# Nanobody edits against a MEKHLA domain-containing protein

Target, a MEKHLA domain-containing protein: MESRGVTKEPWLAPDVVAWCRLVLNSYRRWVGGELIERHGSPEAQACALFAVPCVVVTHGAGADPMLTYGNRTALTLFETTWDELRRMPSRLTAEPVNQAERAQMLARAAAHGYIADYRGIRISATGRRFLVEDATVWNVVTPDGAHVGQAATFSTWRFLAREAIVYGDGPETTG

Starting nanobody, numbered sequentially rather than by an antibody scheme: QVQLQESGGGLVQPGGSLRLSCAASGTTIKLSAMGWYRQAPGKERELVASIGLFGKTEYAESVEGRFTISRDNVKNTLYLQMNSLKPEDTAMYYCRDFFRGSWGQGTQVTVSS

Modelled complex:
């Protein structure tokens, strides 16, 4: 009988499992290869994606999209929980001074389907800054090609000192 | 432009209490992570307490259990309740908006000894 309603693993909810399938299929389509080994049921693959020791984070479509997914590594790095992350505008992963540069990168990824080897500064929910050094960003699409979001993955980052001088008066991106 | 104005410092005896306030304008503190720092003469500025975007608090080991960071999103004000004050807590205290990198002017806390 159906017992899914009592699970405490929200990353295995049916809508999330469907999202993970789009994310993984889109990775194969745009980037090539597989982000994870894809064995077993869609639920088993969602489990594997959640547990993989690289950051995987996604946002939805639209002008100011919310984050839609973060795996265990992402939740740890951004110092947040599953529910909090899904209430967070994606732009808040970057400081205001860096939001314009982030927007340009996302636009390049959107135009080309993906971008690799991206480097950029991001910030956790508690204000810890870190340099992302090897990020891949790709479009999340349905099987018929409709754009439904973007995903990012990276395996390496370097924490920056909290006392680091904030650079310049570049234009701020508004959300 | 972001402006942070600290107040509530002063002279207090060991074992006493103070509440510091940091009034913010030009930023919305509920959309940021905030912290209190202190700097004693001849020492580097150190993080004392922080409160994250979603309310998670963290404290330096030297103040844990004695200090409480909080914020009032309606008044757009950050607080530091400091109890059981010790001479080593003597410092200039600053608030900071982590997302914008902004600092206040500071308020002096002196614990007499």
């Amino acid at each position: 009988m159906e017992s899914r309603g009592v699970t405490k693993e929200p990353w295995l909810a049916p809508d999330v499992v469907a999202w993970c399938r789009l994310v993984l299929n889109s990775y194969r389509r745009w980037v090539g290869g597989e982000l994870i080994e894809r064995h077993g049921s869609p639920e088993a693959q969602a489990c594997a994606l959640f547990a993989v020791p690289c950051v995987v984070v996604t946002h939805g479509a639209g002008a100011d999209p919310m984050l839609t997914y973060g795996n265990r590594t992402a939740l740890t790095l951004f110092e947040t929980t599953w529910d909090e992350l899904r209430r967070m505008p994606s732009r808040l992963t970057a400081e205001p001074v860096n939001q314009a540069e982030r927007a340009q990168m996302l636009a390049r990824a959107a135009a080309h389907g993906y971008i690799a080897d991206y480097r950029g500064i991001r910030i956790s929910a508690t204000g810890r800054r870190f340099l992302v050094e090897d990020a891949t960003v790709w479009n999340v699409v349905t099987p018929d090609g409709a754009h439904v979001g973007q995903a990012a993955t990276f395996s390496t980052w370097r924490f920056l000192a909290r006392e680091a001088i904030v650079y310049g008066d570049g234009p701020e991106t508004t959300g | 432009q972001v402006q942070l104005q600290e107040s509530g410092g002063g002279l207090v005896q060991p074992g006493g209490s103070l509440r510091l306030s940091c009034a913010a304008s030009g930023t919305t503190i509920k959309l940021s992570a905030m912290g209190w720092y202190r700097q004693a003469p001849g020492k580097e500025r150190e993080l004392v307490a922080s409160i994250g975007l979603f309310g998670k608090t963290e404290y330096a080991e030297s103040v844990e259990g004695r200090f409480t960071i909080s914020r009032d999103n309606v008044k757009n004000t950050l607080y530091l309740q400091m109890n059981s004050l010790k001479p080593e807590d003597t410092a200039m205290y600053y608030c900071r908006d982590f997302f914008r990198g902004s600092w206040g002017q500071g308020t002096q806390v002196t614990v007499s000894s």

All structures and binding effects described here were predicted by computation, not measured.

## CDR2 and CDR3 across the target surface

The first candidate changed the binder's Phe54 to Met and Arg96 to Tyr. In CDR2, Phe54 lay against target Glu84, Met88 and Ala125, while in CDR3, Arg96 hydrogen-bonded to the backbone of target Arg162. In prediction, the variant looked like a far worse binder than the starting design, which remained the reference, meaning the best design so far. No reliable pose emerged, and neither edit could be blamed alone.

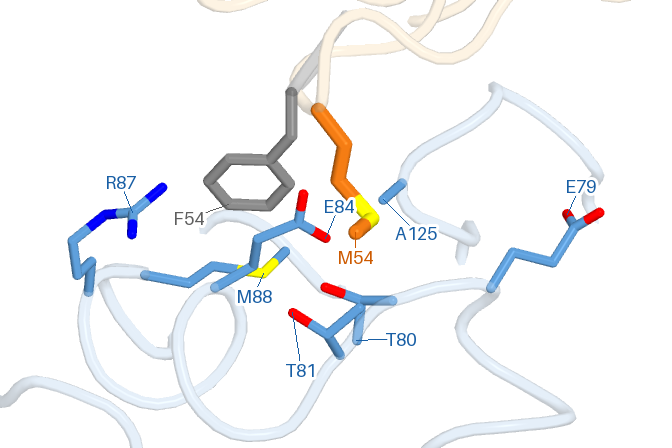
Phe54 to Met, overlaid on the earlier pose near target Glu84, Met88 and Ala125, with the old side chain gray, the new one orange and target residues blue. Here and below, any dashes link polar atoms that lie close in one sampled model; a bond that most other predictions lack is treated as absent in the text.

The next candidate paired Leu53 to Ile with Phe99 to Gly. The binder's Leu53 touched target Met88 and Ala125 and shared a backbone hydrogen bond with Ala125, while Phe99 rested on target Ile123. Given both edits, the binder was expected to bind far worse, and it could not be placed with confidence. Losing the ring could have uncovered a hydrophobic patch, although isoleucine's branching near the backbone may also have mattered.

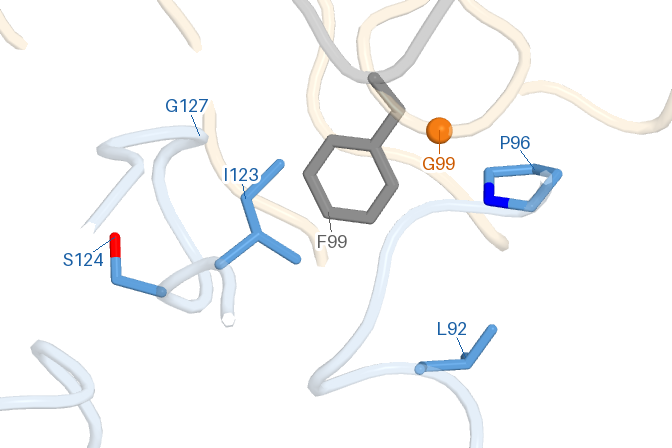
Phe99 to Gly, near target Leu92, Pro96 and Ile123.

Binder Phe98 to Gly altered a CDR3 residue that covered Gly127 in a target strand. With this edit introduced, predicted affinity fell sharply and the pose became uncertain. A target glycine leaves backbone exposed for a flat ring to lie on, and a glycine in the binder presumably left that space empty.

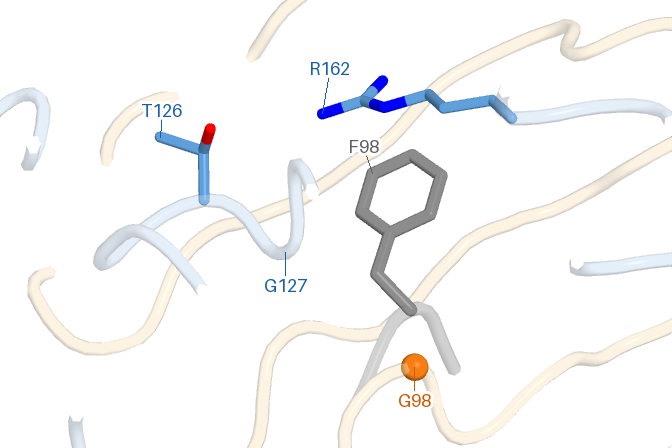
Phe98 to Gly, near target Thr126, Gly127 and Arg162.

Binder Arg100 to Lys kept the positive charge at a position that leaned on target Pro96. Modelled binding suffered, with no dependable pose. Charge alone evidently was not enough, and arginine's broad, flat end may have suited the proline better.

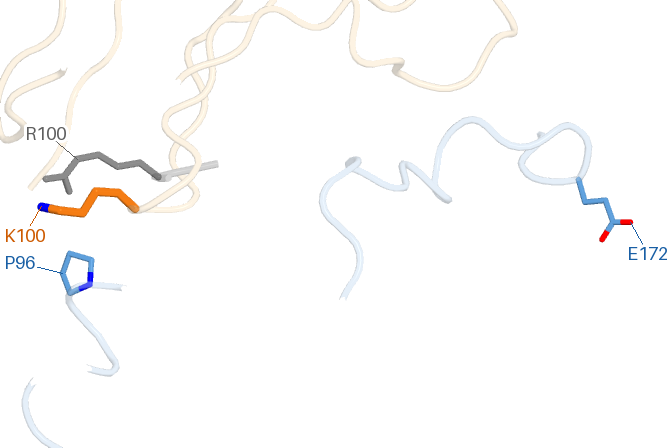
Arg100 to Lys, near target Pro96 and Glu172.

## CDR2 beside target Ala125, Thr126 and Arg162

Ser50 to Tyr enlarged a binder residue that only grazed target Arg162. The result was a binder predicted to be much looser than the reference, with no settled placement. Serine's sparse contact probably did not mean there was room for a ring.

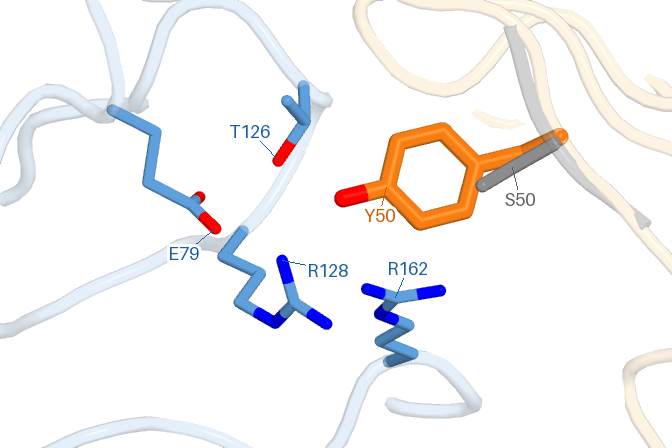
Ser50 to Tyr, overlaid on the earlier pose near target Thr126, Arg128 and Arg162.

Gly52 to Met added a side chain where the binder skimmed target Ala125 and Thr126. This variant looked like a far worse binder in the model, which gave no trustworthy pose. Methionine may have obstructed the close approach needed for the neighboring backbone hydrogen bond, or disturbed the shape of CDR2.

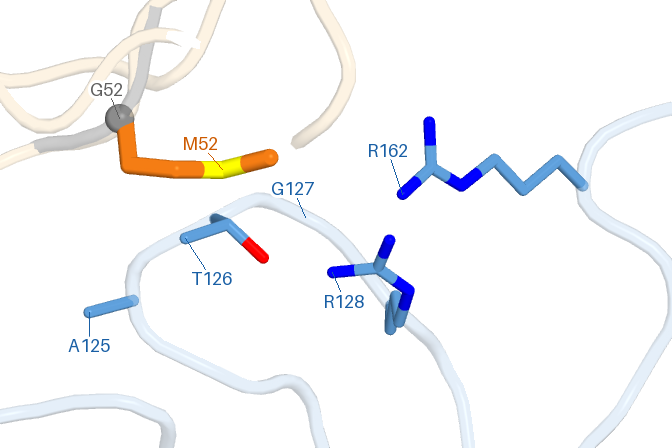
Gly52 to Met, overlaid on the earlier pose near target Ala125, Thr126 and Gly127.

Leu53 to Met changed the binder side chain lying against target Met88 and Ala125. With methionine there, the binder was predicted to bind better, and this candidate became the reference. Met53 kept those contacts and the backbone hydrogen bond to Ala125, and also reached target Leu92. Its longer, flexible chain probably covered more of this hydrophobic patch.

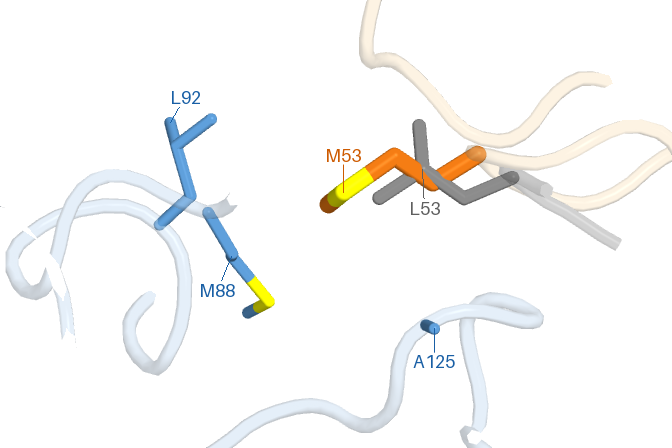
Leu53 to Met, near target Met88, Leu92 and Ala125.

## The strand at target Gly127 to Arg129 and its surroundings

Phe98 to Tyr added a hydroxyl to the binder ring covering target Gly127. Computed affinity dropped steeply. Tyr98 made only glancing contact with target Pro96, Gly127 and Arg162. Binder Arg100 left Pro96, although Lys56 gained contact with target Thr126 and Glu58 formed a salt bridge with Arg162. The hydroxyl seemed to unseat the ring, which together with the glycine result suggested a close fit around phenylalanine.

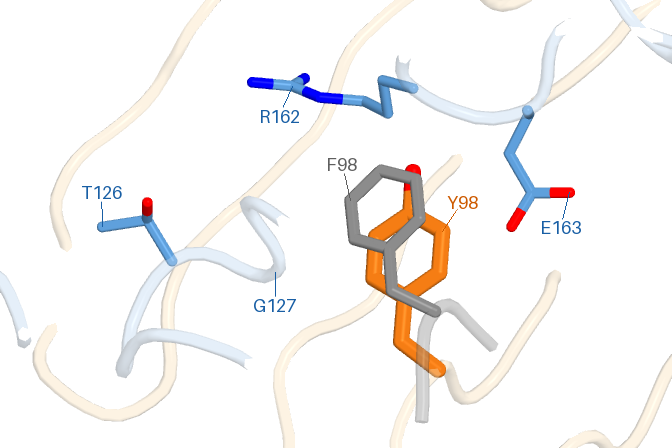
Phe98 to Tyr, near target Thr126, Gly127 and Arg162.

Gly101 to Arg lengthened a CDR3 residue that just brushed target Asp169. Predicted binding improved, and the edit was carried forward. Arg101 formed a salt bridge with target Glu95 and lay against Arg129 and Asp169. The added surface and acidic neighbors apparently outweighed the like charge of Arg129, as well as the loss of contact between binder Leu47 and target Arg162 and between binder Phe99 and target Leu92.

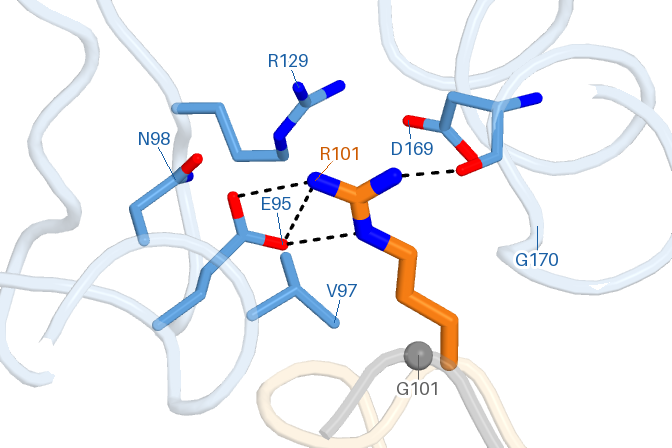
Gly101 to Arg, near target Glu95, Arg129 and Asp169.

Another candidate combined Ser50 to Tyr with Glu58 to Asp. Binder Ser50 lightly touched target Arg162, while Glu58 formed a salt bridge with target Arg128 close to the like-charged Glu79. The prediction was for much looser binding than the reference, without a credible pose. The shorter aspartate may have struggled to reach Arg128, but the tyrosine had already fared badly alone, so the cost of Asp58 stayed unknown.

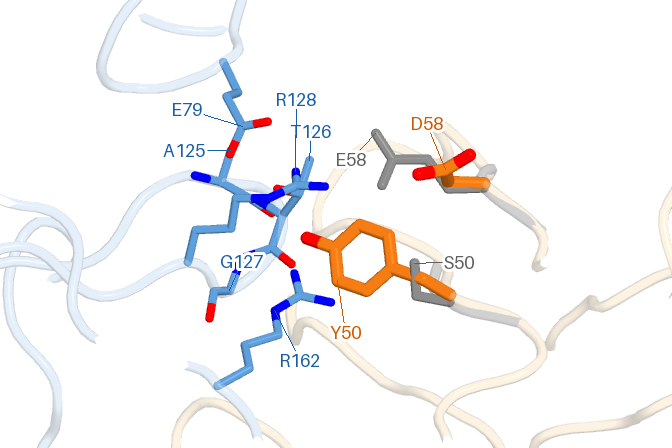
Ser50 to Tyr and Glu58 to Asp, overlaid on the earlier pose near target Glu79, Arg128 and Arg162.

## The target surface from Arg91 to Pro96

Leu31 to Glu and Arg100 to Tyr were tried together. In CDR1, binder Leu31 contacted target Leu92, while Arg100 by then only skirted target Pro96. The variant looked like a better binder in prediction and became the reference.

Glu31 kept the Leu92 contact and added a salt bridge to target Arg91, and Tyr100 settled against Pro96. Binder Phe99 gained contact with target Leu92 and Glu95, while Met53 lost Leu92. Both the charge pairing and the ring against proline were plausible gains, but neither edit was tested alone.

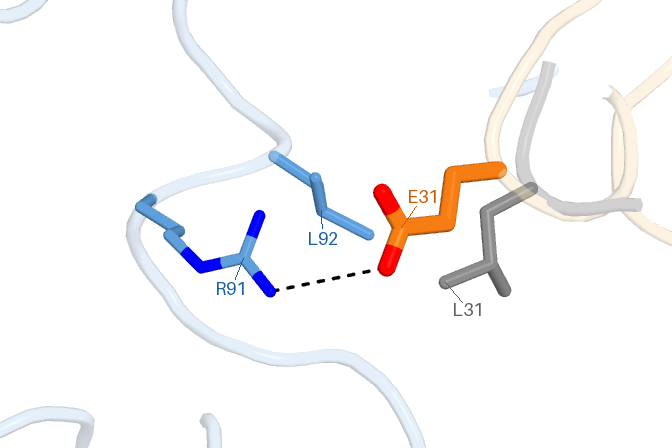
Leu31 to Glu, near target Arg91 and Leu92.

Phe99 to Tyr modified a binder ring nestled among target Leu92, Ala94, Glu95, Pro96 and Ile123. Given this edit, the binder was expected to bind about as well as before, and the reference stood. Tyr99 kept those contacts and hydrogen-bonded to target Gln99 and the backbone of Ala94. The new bonds may only have repaid the cost of taking the hydroxyl out of water.

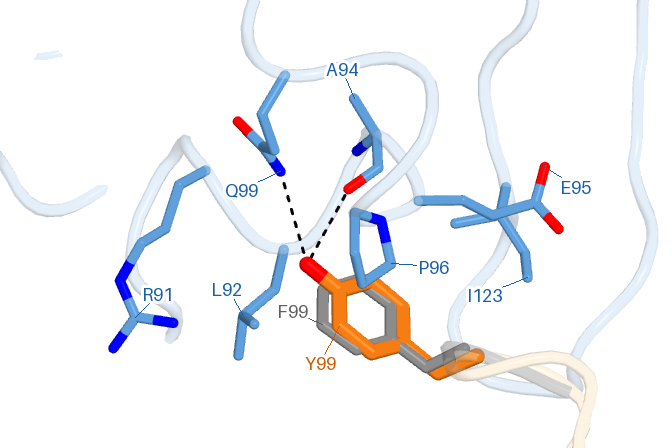
Phe99 to Tyr, near target Ala94, Pro96, Gln99 and Ile123.

Arg101 to Phe removed the charge from a binder residue that lay against target Glu95 and formed a salt bridge with it, close to Arg129. Predicted affinity fell, so arginine stayed. Phe101 touched both Glu95 and Arg129 but could not form the bridge. Binder Tyr37 lost target Glu163 and Phe99 lost Leu92 and Glu95, although Met53 regained Leu92. Bulk alone seemed a poor substitute for arginine on this charged surface.

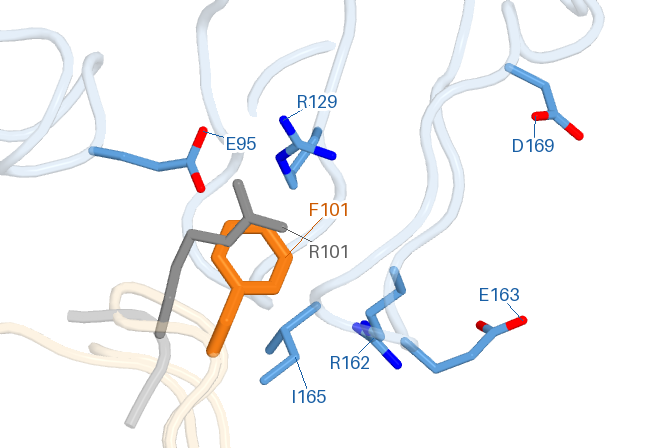
Arg101 to Phe, near target Glu95, Arg129 and Asp169.

## The target loop around Glu163 and the CDR2 patch

Arg96 to Tyr was then tried alone, at a point when the binder's arginine made only faint contact with target Glu163. Modelled binding improved, and this candidate became the reference. Tyr96 lay against Glu163 and hydrogen-bonded to the backbone of target Ala164, while framework Tyr37 gained a hydrogen bond to Glu163. The ring and hydroxyl probably held this loop more firmly.

Elsewhere, binder Met53 recovered target Leu92 and Phe99 lost Leu92 and Glu95. Arg101 settled against target Arg129 and gave up its Glu95 salt bridge, so that bridge appeared dispensable.

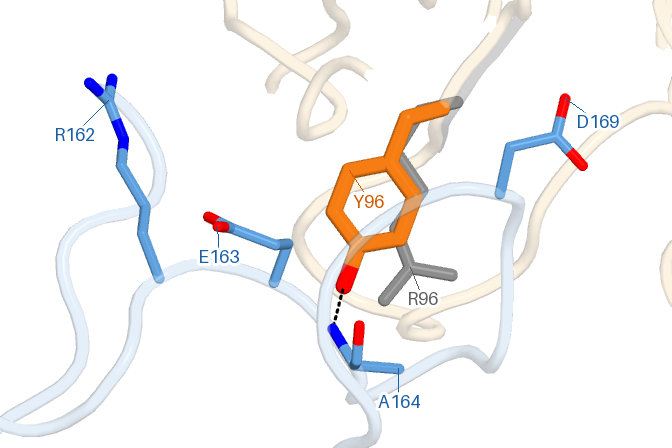
Arg96 to Tyr, near target Arg162, Glu163 and Ala164.

Phe54 to Met, also alone, replaced the binder ring that spanned target Glu84, Met88 and Ala125. The candidate was predicted to bind more loosely than the reference and was set aside. Met54 kept Glu84 and Met88 but lost Ala125, suggesting that the patch needed the ring's breadth. This may have contributed to the first candidate's result, though the surrounding sequence had since changed.

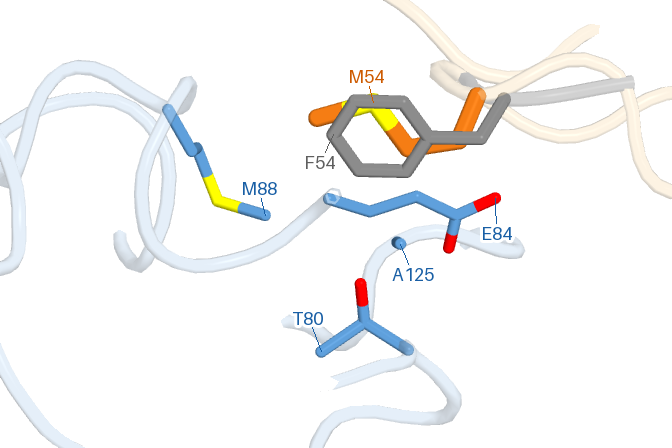
Phe54 to Met, near target Glu84, Met88 and Ala125.

Ser50 to Tyr was applied to the updated reference, in which the binder's serine still just grazed target Arg162. The variant looked like a far worse binder in the model. Tyr50 reached target Thr126, and binder Arg101 regained its bridge to Glu95. However, Glu58 moved away from target Glu79 and lost its salt bridge to Arg128, and Tyr37 lost its hydrogen bond to Glu163. The ring seemed to make room for itself at its neighbors' expense.

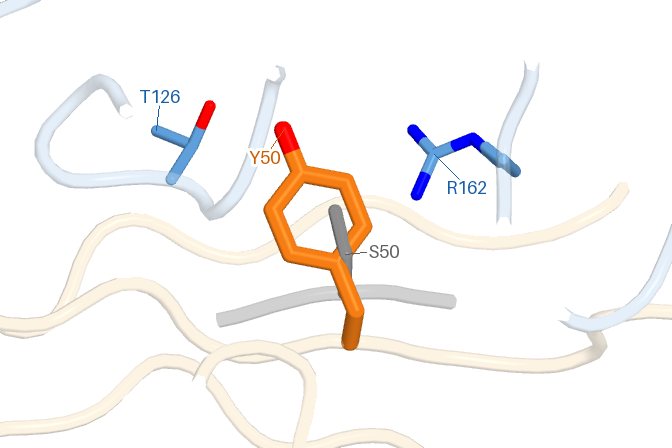
Ser50 to Tyr, near target Thr126 and Arg162.

Tyr96 to Gly removed the binder side chain that met target Glu163 and the Ala164 backbone. With glycine there, the binder was expected to bind worse, and the reference was kept. Gly96 made no stable contact and the pose shifted. Binder Arg45, Phe98 and Phe99 picked up target Tyr167, Ile165 and Glu95, respectively. Lost were the links from binder Glu31 to target Arg91, from Arg101 to Arg129, and the Tyr37 hydrogen bond to Glu163. Tyr96 therefore probably helped to orient the whole binder.

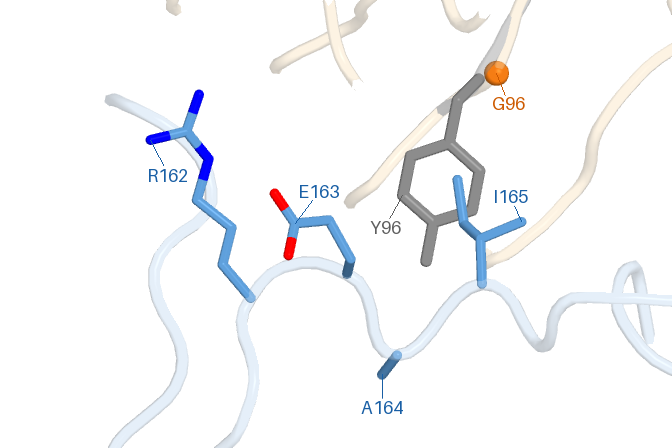
Tyr96 to Gly, near target Arg162, Glu163, Ala164 and Ile165.

## What the target wants from a binder

The best design overall carried Leu31 to Glu, Leu53 to Met, Arg96 to Tyr, Arg100 to Tyr and Gly101 to Arg. It was predicted to bind far better than the starting nanobody, with a confidently modelled interface.

Its sequence: QVQLQESGGGLVQPGGSLRLSCAASGTTIKESAMGWYRQAPGKERELVASIGMFGKTEYAESVEGRFTISRDNVKNTLYLQMNSLKPEDTAMYYCYDFFYRSWGQGTQVTVSS

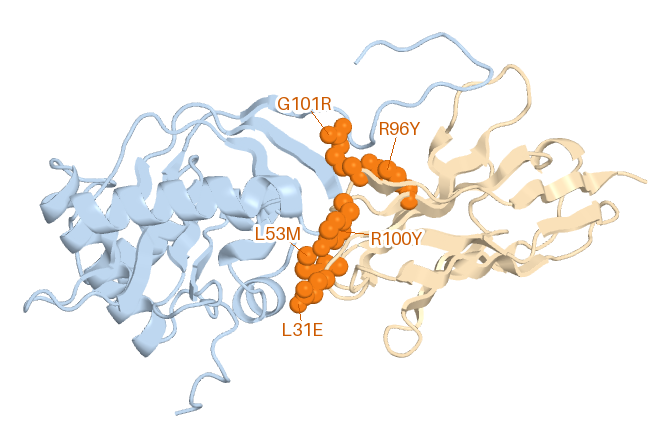
The whole final complex, with the target pale blue, the binder pale orange and side chains that differ from the start as orange spheres.

The predictions favored hydrophobic cover from CDR2 over target Met88, Leu92 and Ala125. That meant a flexible methionine at binder position 53, with its backbone hydrogen bond to Ala125, and a broad phenylalanine at 54. In CDR3, they favored phenylalanine at 98 over target Gly127, either phenylalanine or tyrosine at 99 against Pro96 and Ile123, and tyrosine at 96 against the Glu163 loop. Framework Tyr37, Arg45 and Trp103 also met that loop, and CDR1 Ala33 touched target Thr126, but these positions were never varied.

Among charged residues, the predictions favored arginine at binder position 101, and the best design kept Glu58 paired with target Arg128. Glu31 facing target Arg91 and Tyr100 against Pro96 were supported only as a pair.

The substitutions to avoid, by these predictions, were bulky residues at binder positions 50 and 52, methionine at 54, glycine at 96, glycine or tyrosine at 98, lysine at 100 and phenylalanine at 101. Ile53, Asp58 and Gly99 appeared only in poorly rated pairs, so their individual effects remained unresolved.